# A nanobody against a Myxococcia FHA domain

An arginine on one strand of the target stands out at this site, meeting a tyrosine, a leucine and an aspartate of the starting nanobody. Around it lie hydrophobic side chains, acidic residues and a polar loop. The target is an FHA domain-containing protein from Myxococcia, possibly a single domain of it.

Target sequence: MHDGRTKRVEADFSDRAGDFLANHCATLIMASGPAAGMEWSLHGARSLAGRSPKAAIELDDRSVSLEHAVFELTGSGFGVRDLASTNGVRVNGEQALSAGLEHGDRIQLGDCELRYVVEDRPKKPKAWSVEDGAR

Starting nanobody: QVQLVETGGGLVQPGGSLKLSCAASGSISGIIVRGWYRQAPGKQRELVATMGRDGNTNSEDSVKGRFTISRDNAKNTVYLQMNSLKPEDTAVYYCNALDVGFGAEDYWGQGTQVTVSS

In silico complex, binder last:
């Protein structure tokens, strides 16, 4: 089934993961609650989300498991994987064990709602400057 | 480091059963979740069943009621009991562990083939 156009899945993850981050910035934004507007940039291959102080995305909410979910880099961007959490993971309202994410997706971890945002990087690196956060 | 060794794959008739085992060794105190993935020919690897540190489990809808993940903590082993097997369950099954001791890192077994054929 692999024709001459198709990359191997495992090799594709490694190569395409680097390409995605070279060309895009991915951000999670808290959509509601006392921490609404808080942002986390997704930089690495895996980013833990949960109440744990070790979590890259630390969510201070009793409905969120200590190690609730992981955001993981795939060949086409990030996905989210439930870590057998008590309250599960929903993407755009649908419960999932894992799901690929697209720009604008809403991710619910317990009662916390996050929005996944993808922006293109410029062709050459800028100095640190975020147009949305520049005021 | 974490080492994972799967056993229990094989050839089985439709409607049959298999039990897969995955023993973990090495630096295992940071493992927060164990799971089973499968990869059928020409398809992407998919998560089939998962078990958290506290024993919570979940499984993919297509295998609910047929596959059960369980564990023996004394042996650091998780199992996948697979009942009512169908030809579409044919795949290489991979054991997985997510460890957070040194950042989030997934570890994988070598895979065990399950073939369901009449």
């Amino acid at each position: 089934m692999h024709d001459g156009r198709t990359k191997r899945v495992e090799a594709d993850f490694s190569d395409r993961a680097g390409d995605f981050l070279a060309n895009h910035c991915a951000t999670l934004i808290m959509a509601s609650g006392p921490a609404a507007g808080m942002e986390w940039s997704l930089h690495g291959a895996r980013s833990l989300a949960g109440r744990s102080p070790k979590a890259a995305i630390e969510l201070d909410d009793r409905s969120v498991s200590l190690e609730h979910a992981v955001f993981e880099l795939t060949g086409s961007g990030f996905g989210v994987r439930d870590l057998a959490s008590t309250n599960g993971v929903r993407v755009n309202g649908e419960q999932a064990l894992s799901a690929g994410l697209e720009h604008g997706d809403r991710i619910q971890l317990g009662d916390c709602e996050l929005r996944y945002v993808v922006e293109d990087r410029p062709k050459k690196p800028k100095a640190w400057s975020v147009e949305d956060g520049a005021r | 480091q974490v080492q994972l060794v799967e056993t229990g794959g094989g050839l089985v008739q439709p409607g049959g059963s298999l039990k897969l085992s995955c023993a973990a060794s090495g630096s295992i105190s940071g493992i927060i979740v164990r799971g089973w993935y499968r990869q059928a020919p020409g398809k992407q690897r998919e998560l089939v069943a998962t078990m958290g540190r506290d024993g919570n489990t979940n499984s993919e809808d297509s295998v609910k009621g047929r596959f059960t993940i369980s564990r023996d903590n004394a042996k650091n082993t998780v199992y996948l009991q697979m009942n009512s097997l169908k030809p579409e369950d044919t795949a290489v099954y991979y054991c997985n562990a997510l460890d957070v001791g040194f950042g989030a890192e997934d570890y994988w077994g070598q895979g065990t083939q399950v073939t369901v054929s009449s």

Every structure here is modelled, and every binding outcome is a prediction from those models rather than a measurement. Numbering runs sequentially along each chain, not by an antibody scheme. All substitutions are in the binder, and each mutant is compared with the parent sequence, the best design up to that point.

## CDR2 beside target Ala84

Problem: Might the Thr50→Ser mutant be expected to bind the target more poorly?

Solution: No, binding should be similar, and the parent sequence stays. Without threonine's methyl group, position 50 only grazes target Ala84. Binder Asn58 now packs there, which may compensate.

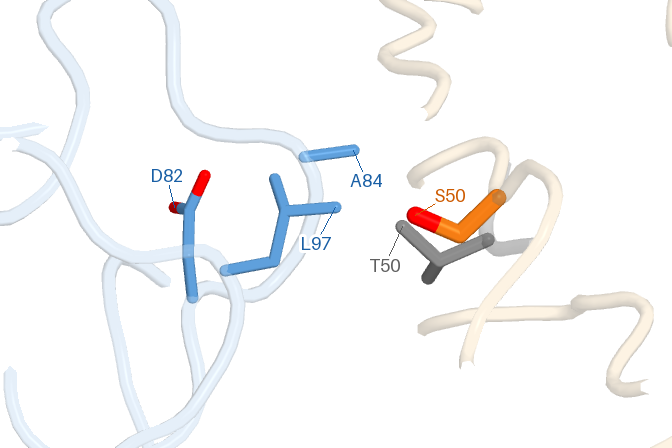
Thr50→Ser near target Asp82, Ala84 and Leu97, with the old side chain gray, the new one orange and target residues blue. Here and below, any dashes link polar atoms that lie close in one sampled model; only those that persist from model to model count as bonds in the text.

Problem: Does Gly52→Ala strengthen the binder's predicted hold?

Solution: Yes, and this mutant becomes the parent sequence. Both residues merely brush target Leu83 and Ala84, so the contacts do not explain the gain. Alanine may help by restricting the CDR2 backbone.

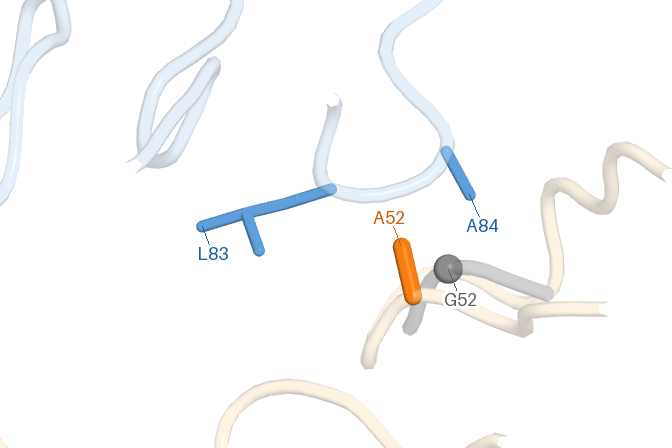
Gly52→Ala beside target Leu83 and Ala84.

## The target's Arg46 strand and Ala84 loop

Problem: Is Ser59→Gly + Ala104→Arg predicted to bind less well than the parent sequence?

Solution: Yes, far less well, and it is dropped. In the parent, Ser59 skims target Leu97 and Ala104 rests against target Arg46. The mutant has no reliable modelled placement. Repulsion between arginines or a looser backbone at glycine could be responsible.

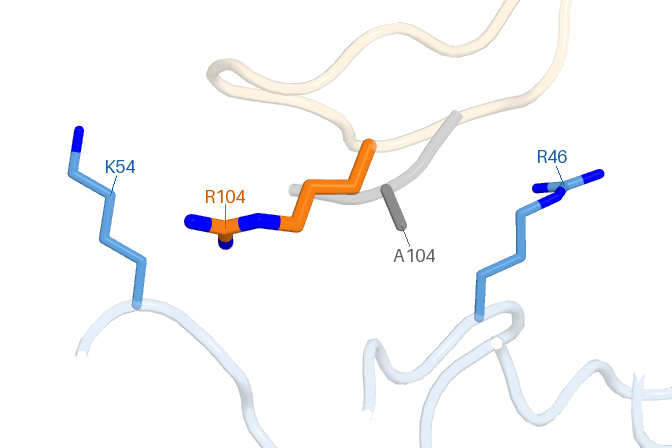
Ala104→Arg laid onto the parent's pose, with target Arg46 and Lys54.

Problem: How does Asn58→Arg + Glu105→Arg alter predicted recognition?

Solution: Recognition improves, and both substitutions are carried forward. Asn58 hydrogen-bonds to target Asp82 and lies against Leu97. Arg58 forms a salt bridge with Asp82, packs against target Ala84, Gly88 and Leu97, and hydrogen-bonds to the backbone of Ser85 and Thr86. Position 105 gives up its salt bridge with target Arg46, and the binder shifts. Arginine's reach along the loop plausibly drives the gain, though neither change is tested alone.

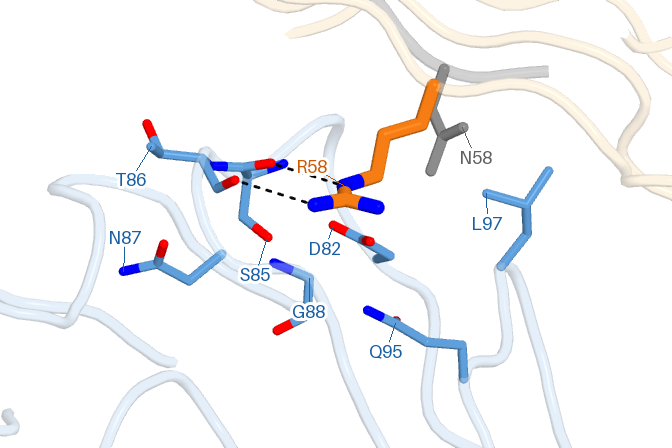
Asn58→Arg among target Asp82, Ser85, Thr86, Asn87, Gly88, Gln95 and Leu97.

Problem: Does Met51→Tyr + Asn56→Ile retain less predicted affinity than the parent sequence?

Solution: Yes, much less, so it is set aside. Met51 hardly reaches target Ala84, while Asn56 hydrogen-bonds to the backbone of target Ala84 and Ser85. Isoleucine's side chain cannot make such bonds, and tyrosine may disturb CDR2. The mutant's placement is too uncertain to assign contacts.

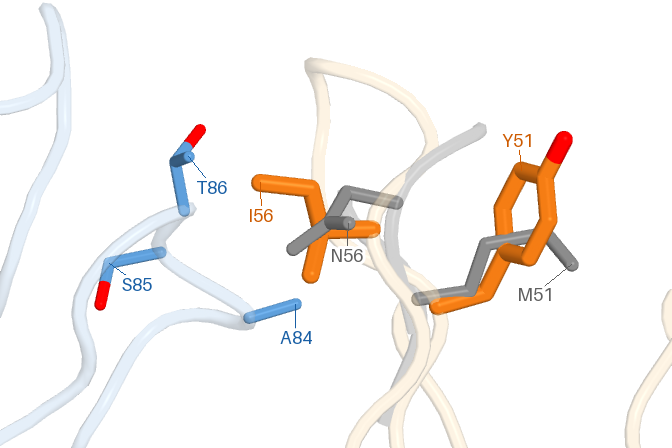
Met51→Tyr + Asn56→Ile laid onto the parent's pose, with target Ala84, Ser85 and Thr86.

Problem: Is predicted binding worse or better with Val33→Ala + Ala104→Leu?

Solution: Better, and this mutant becomes the parent sequence. Ala33 keeps valine's contact with target Leu83. Leu104 extends beyond target Arg46 to Ser47 and Leu48. Wider nonpolar packing on this strand is a likely benefit, although the smaller residue at 33 may contribute.

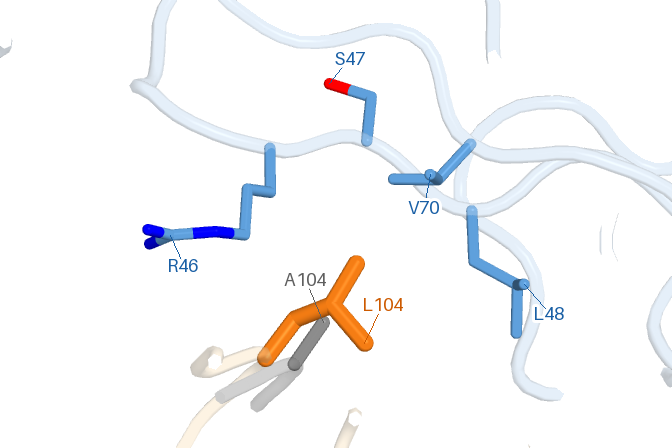
Ala104→Leu beside target Arg46, Ser47, Leu48 and Val70.

## Around target Val70 and Leu83

Problem: Might Ala52→Leu + Leu98→Val be expected to bind more poorly?

Solution: Yes, far poorer binding is expected, and neither change is kept. Leu52 adds target Leu83 to the Ala84 contact that alanine now makes. Leu98 sits against target Val70 and Leu83, whereas the shorter valine only grazes Arg81 and Leu83. Binder Leu104 picks up Val70, but Ala33 loses Leu83. The hydrophobic patch may be underfilled at 98, crowded at 52, or both.

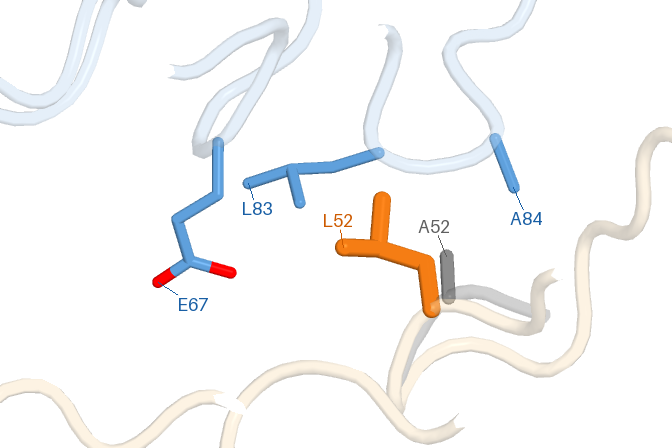
Ala52→Leu near target Glu67, Leu83 and Ala84.

Problem: Does Asn56→Lys + Leu98→Tyr strengthen the modelled hold on the target?

Solution: No, it gets much weaker, and the parent sequence stands. Lys56 trades hydrogen bonds to the target backbone for packing against Thr86. Tyr98 keeps target Val70 and Leu83 and adds Arg46 and Arg81, while binder Ala33 again loses Leu83. The broader contact apparently cannot offset the lost bonds, or the ring itself fits badly.

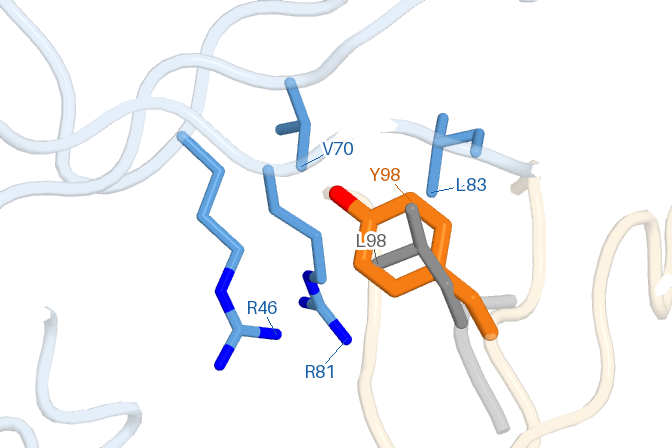
Leu98→Tyr with target Arg46, Val70, Arg81 and Leu83.

## Target Glu67, Leu97 and their neighbours

Problem: Is the Arg53→Asp mutant predicted to bind less well than the parent sequence?

Solution: No, about as well, and Arg53 stays. Its salt bridge with target Glu67 disappears, and aspartate finds no lasting partner, while binder Thr50 gains contact with target Leu97. The bridge seems to contribute little, perhaps because water competes for both charges.

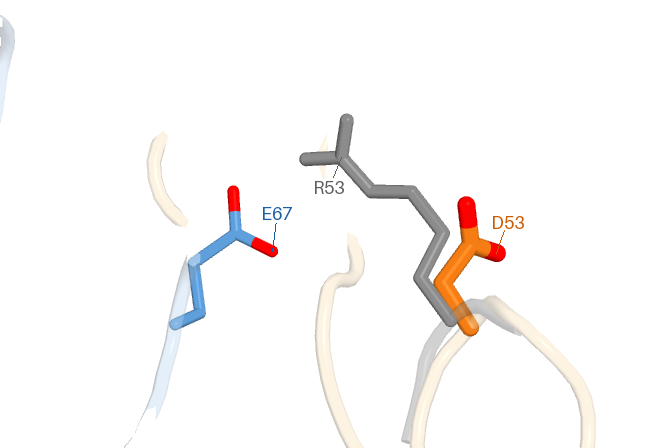
Arg53→Asp with target Glu67.

Problem: How does Ser59→Leu + Leu98→Tyr alter predicted recognition?

Solution: Recognition worsens, and the mutant is dropped. Leu59, like serine, scarcely meets target Leu97. Tyr98 again spreads over target Arg46, Val70, Arg81 and Leu83. Binder Arg58 gains a hydrogen bond to target Gln95, but binder Asn96 loses its bond to target Arg81, and Asp106 stops packing against target Arg46. Tyrosine may displace its neighbours, although it is never tested alone.

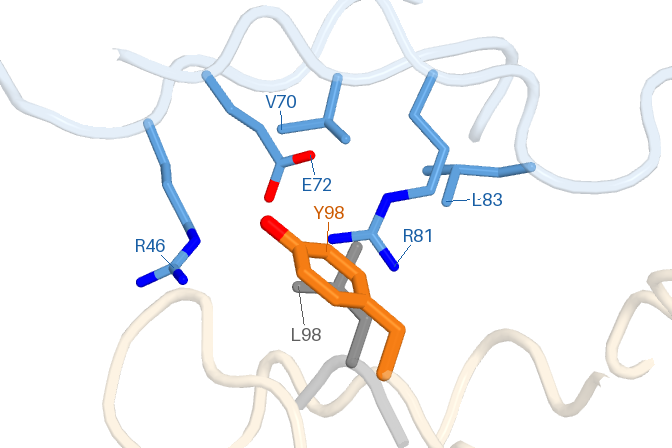
Leu98→Tyr among target Arg46, Val70, Glu72, Arg81 and Leu83.

Problem: Does Val100→Arg + Arg105→Glu retain less predicted affinity than the parent sequence?

Solution: No, it retains about the same, and the parent is kept. Val100 has no consistent target contact, whereas Arg100 lies against target Lys54 and pairs with Glu67. Arg105 only brushes target Glu10 and Arg46, and glutamate restores the salt bridge to Arg46. These charge pairs bring no net gain, possibly because the cost of shedding water offsets their attraction.

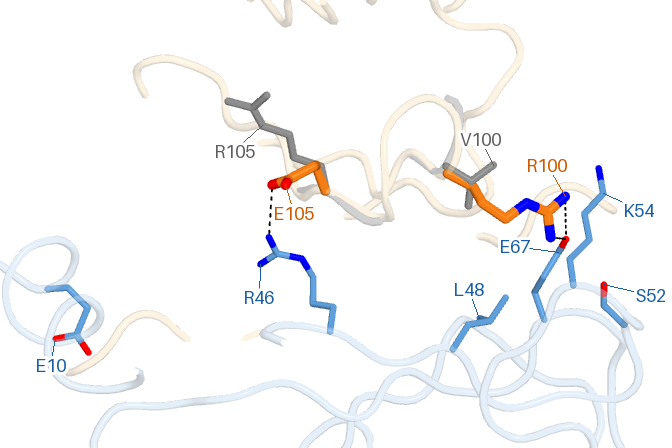
Val100→Arg + Arg105→Glu with target Glu10, Arg46, Leu48, Ser52, Lys54 and Glu67.

Problem: Is predicted binding worse or better with Thr50→Leu + Ser59→Ala?

Solution: Worse, so neither is carried forward. Leu50 keeps target Ala84 and also presses against Asp82, while position 59 still only skims target Leu97. Binder Asn96 loses its hydrogen bond to target Arg81. A larger nonpolar group may sit poorly beside the charged Asp82, but the loss of serine could matter too.

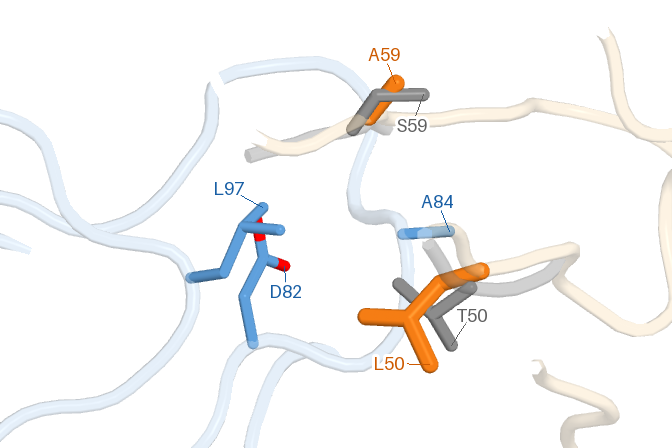
Thr50→Leu + Ser59→Ala near target Asp82, Ala84 and Leu97.

Problem: Might the Ile32→Asn mutant be expected to bind more poorly?

Solution: Yes, far more poorly, and Ile32 stays. Asparagine keeps isoleucine's packing against target Glu67 and adds a hydrogen bond, but the binder shifts. Binder Val100 meets Glu67, Arg53 loses its salt bridge there, and Leu98 leaves target Val70. Since that bridge appears dispensable, the altered seating and lost hydrophobic contact are likelier causes.

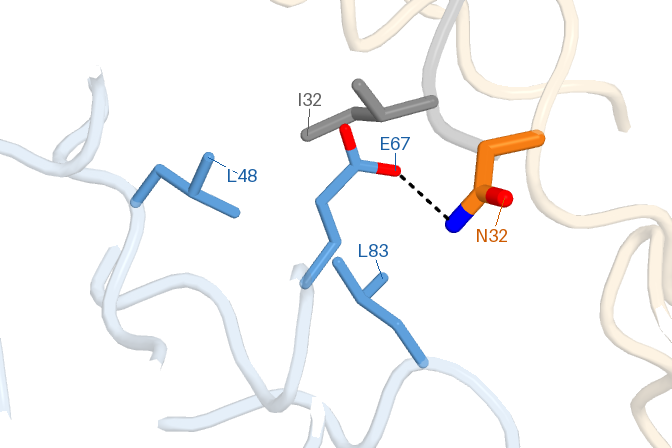
Ile32→Asn near target Leu48, Glu67 and Leu83.

## Around target Arg81 and Asp82

Problem: Does Asn56→Asp + Asp106→Val strengthen the binder's predicted hold?

Solution: No, it becomes far weaker, and the parent sequence stands. Asp56 lacks asparagine's hydrogen-bond donor and only grazes target Ala84 and Thr86. Val106 still packs against target Arg46 but forfeits the salt bridges to Arg46 and Arg81. Removing the like charge near target Glu72 apparently does not make up for these losses.

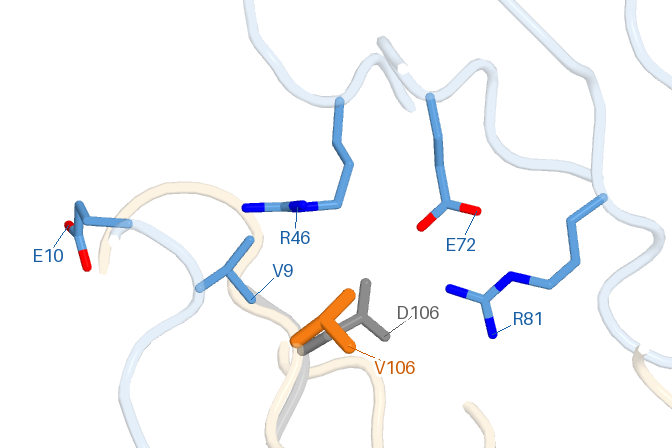
Asp106→Val with target Val9, Glu10, Arg46, Glu72 and Arg81.

Problem: Is Arg58→Tyr + Asn96→Gln predicted to bind less well than the parent sequence?

Solution: Yes, much less well, and it is dropped. Tyr58 rests on target Ala84 and Leu97 without arginine's salt bridge to Asp82 or its bonds to the Ser85 and Thr86 backbone. The longer Gln96 loses the hydrogen bond to target Arg81. Either loss of polar anchoring could explain the decline.

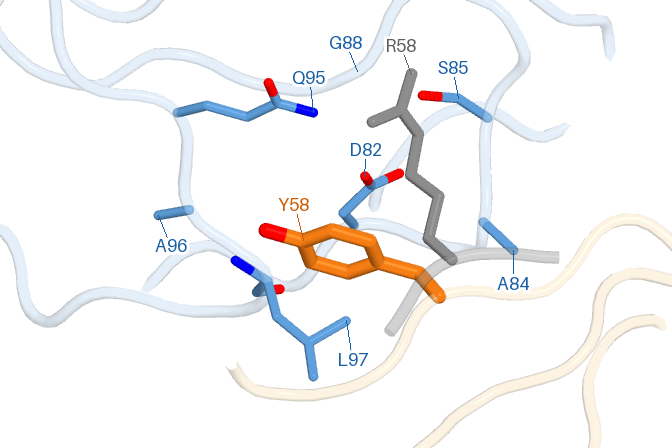
Arg58→Tyr with target Asp82, Ala84, Ser85, Gly88, Gln95, Ala96 and Leu97.

## The whole interface

The best design carries Val33→Ala + Gly52→Ala + Asn58→Arg + Ala104→Leu + Glu105→Arg. It is predicted to bind far better than the starting nanobody, with a confidently modelled interface.

Final nanobody: QVQLVETGGGLVQPGGSLKLSCAASGSISGIIARGWYRQAPGKQRELVATMARDGNTRSEDSVKGRFTISRDNAKNTVYLQMNSLKPEDTAVYYCNALDVGFGLRDYWGQGTQVTVSS

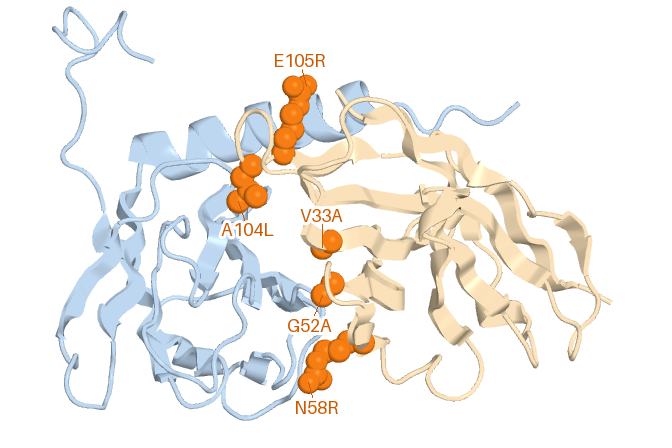
The final complex, with the target pale blue, the binder pale orange and side chains that differ from the start as orange spheres.

The predictions favor polar partners for the target's Asp82–Thr86 stretch: arginine at binder position 58 for the acid and backbone, and asparagine at 56 for the backbone. Target Arg81 is held by binder Tyr37, Leu47, Asn96 and Asp106, the last also pairing with target Arg46.

They also favor aliphatic side chains of fitting size: Ile32 against target Glu67, Leu98 on target Val70 and Leu83, and Leu104 along target Arg46 to Leu48. Small residues suit binder positions 33, 50 and 52. Charge changes at 53, or at 100 and 105 together, make little predicted difference.

The models argue against asparagine at 32. With less certainty, because these substitutions come in pairs, they disfavor leucine at 50 or 52, valine or tyrosine at 98, arginine at 104, and giving up the polar contacts at 56, 58, 96 or 106. On this target, an added contact alone is a poor guide to predicted binding.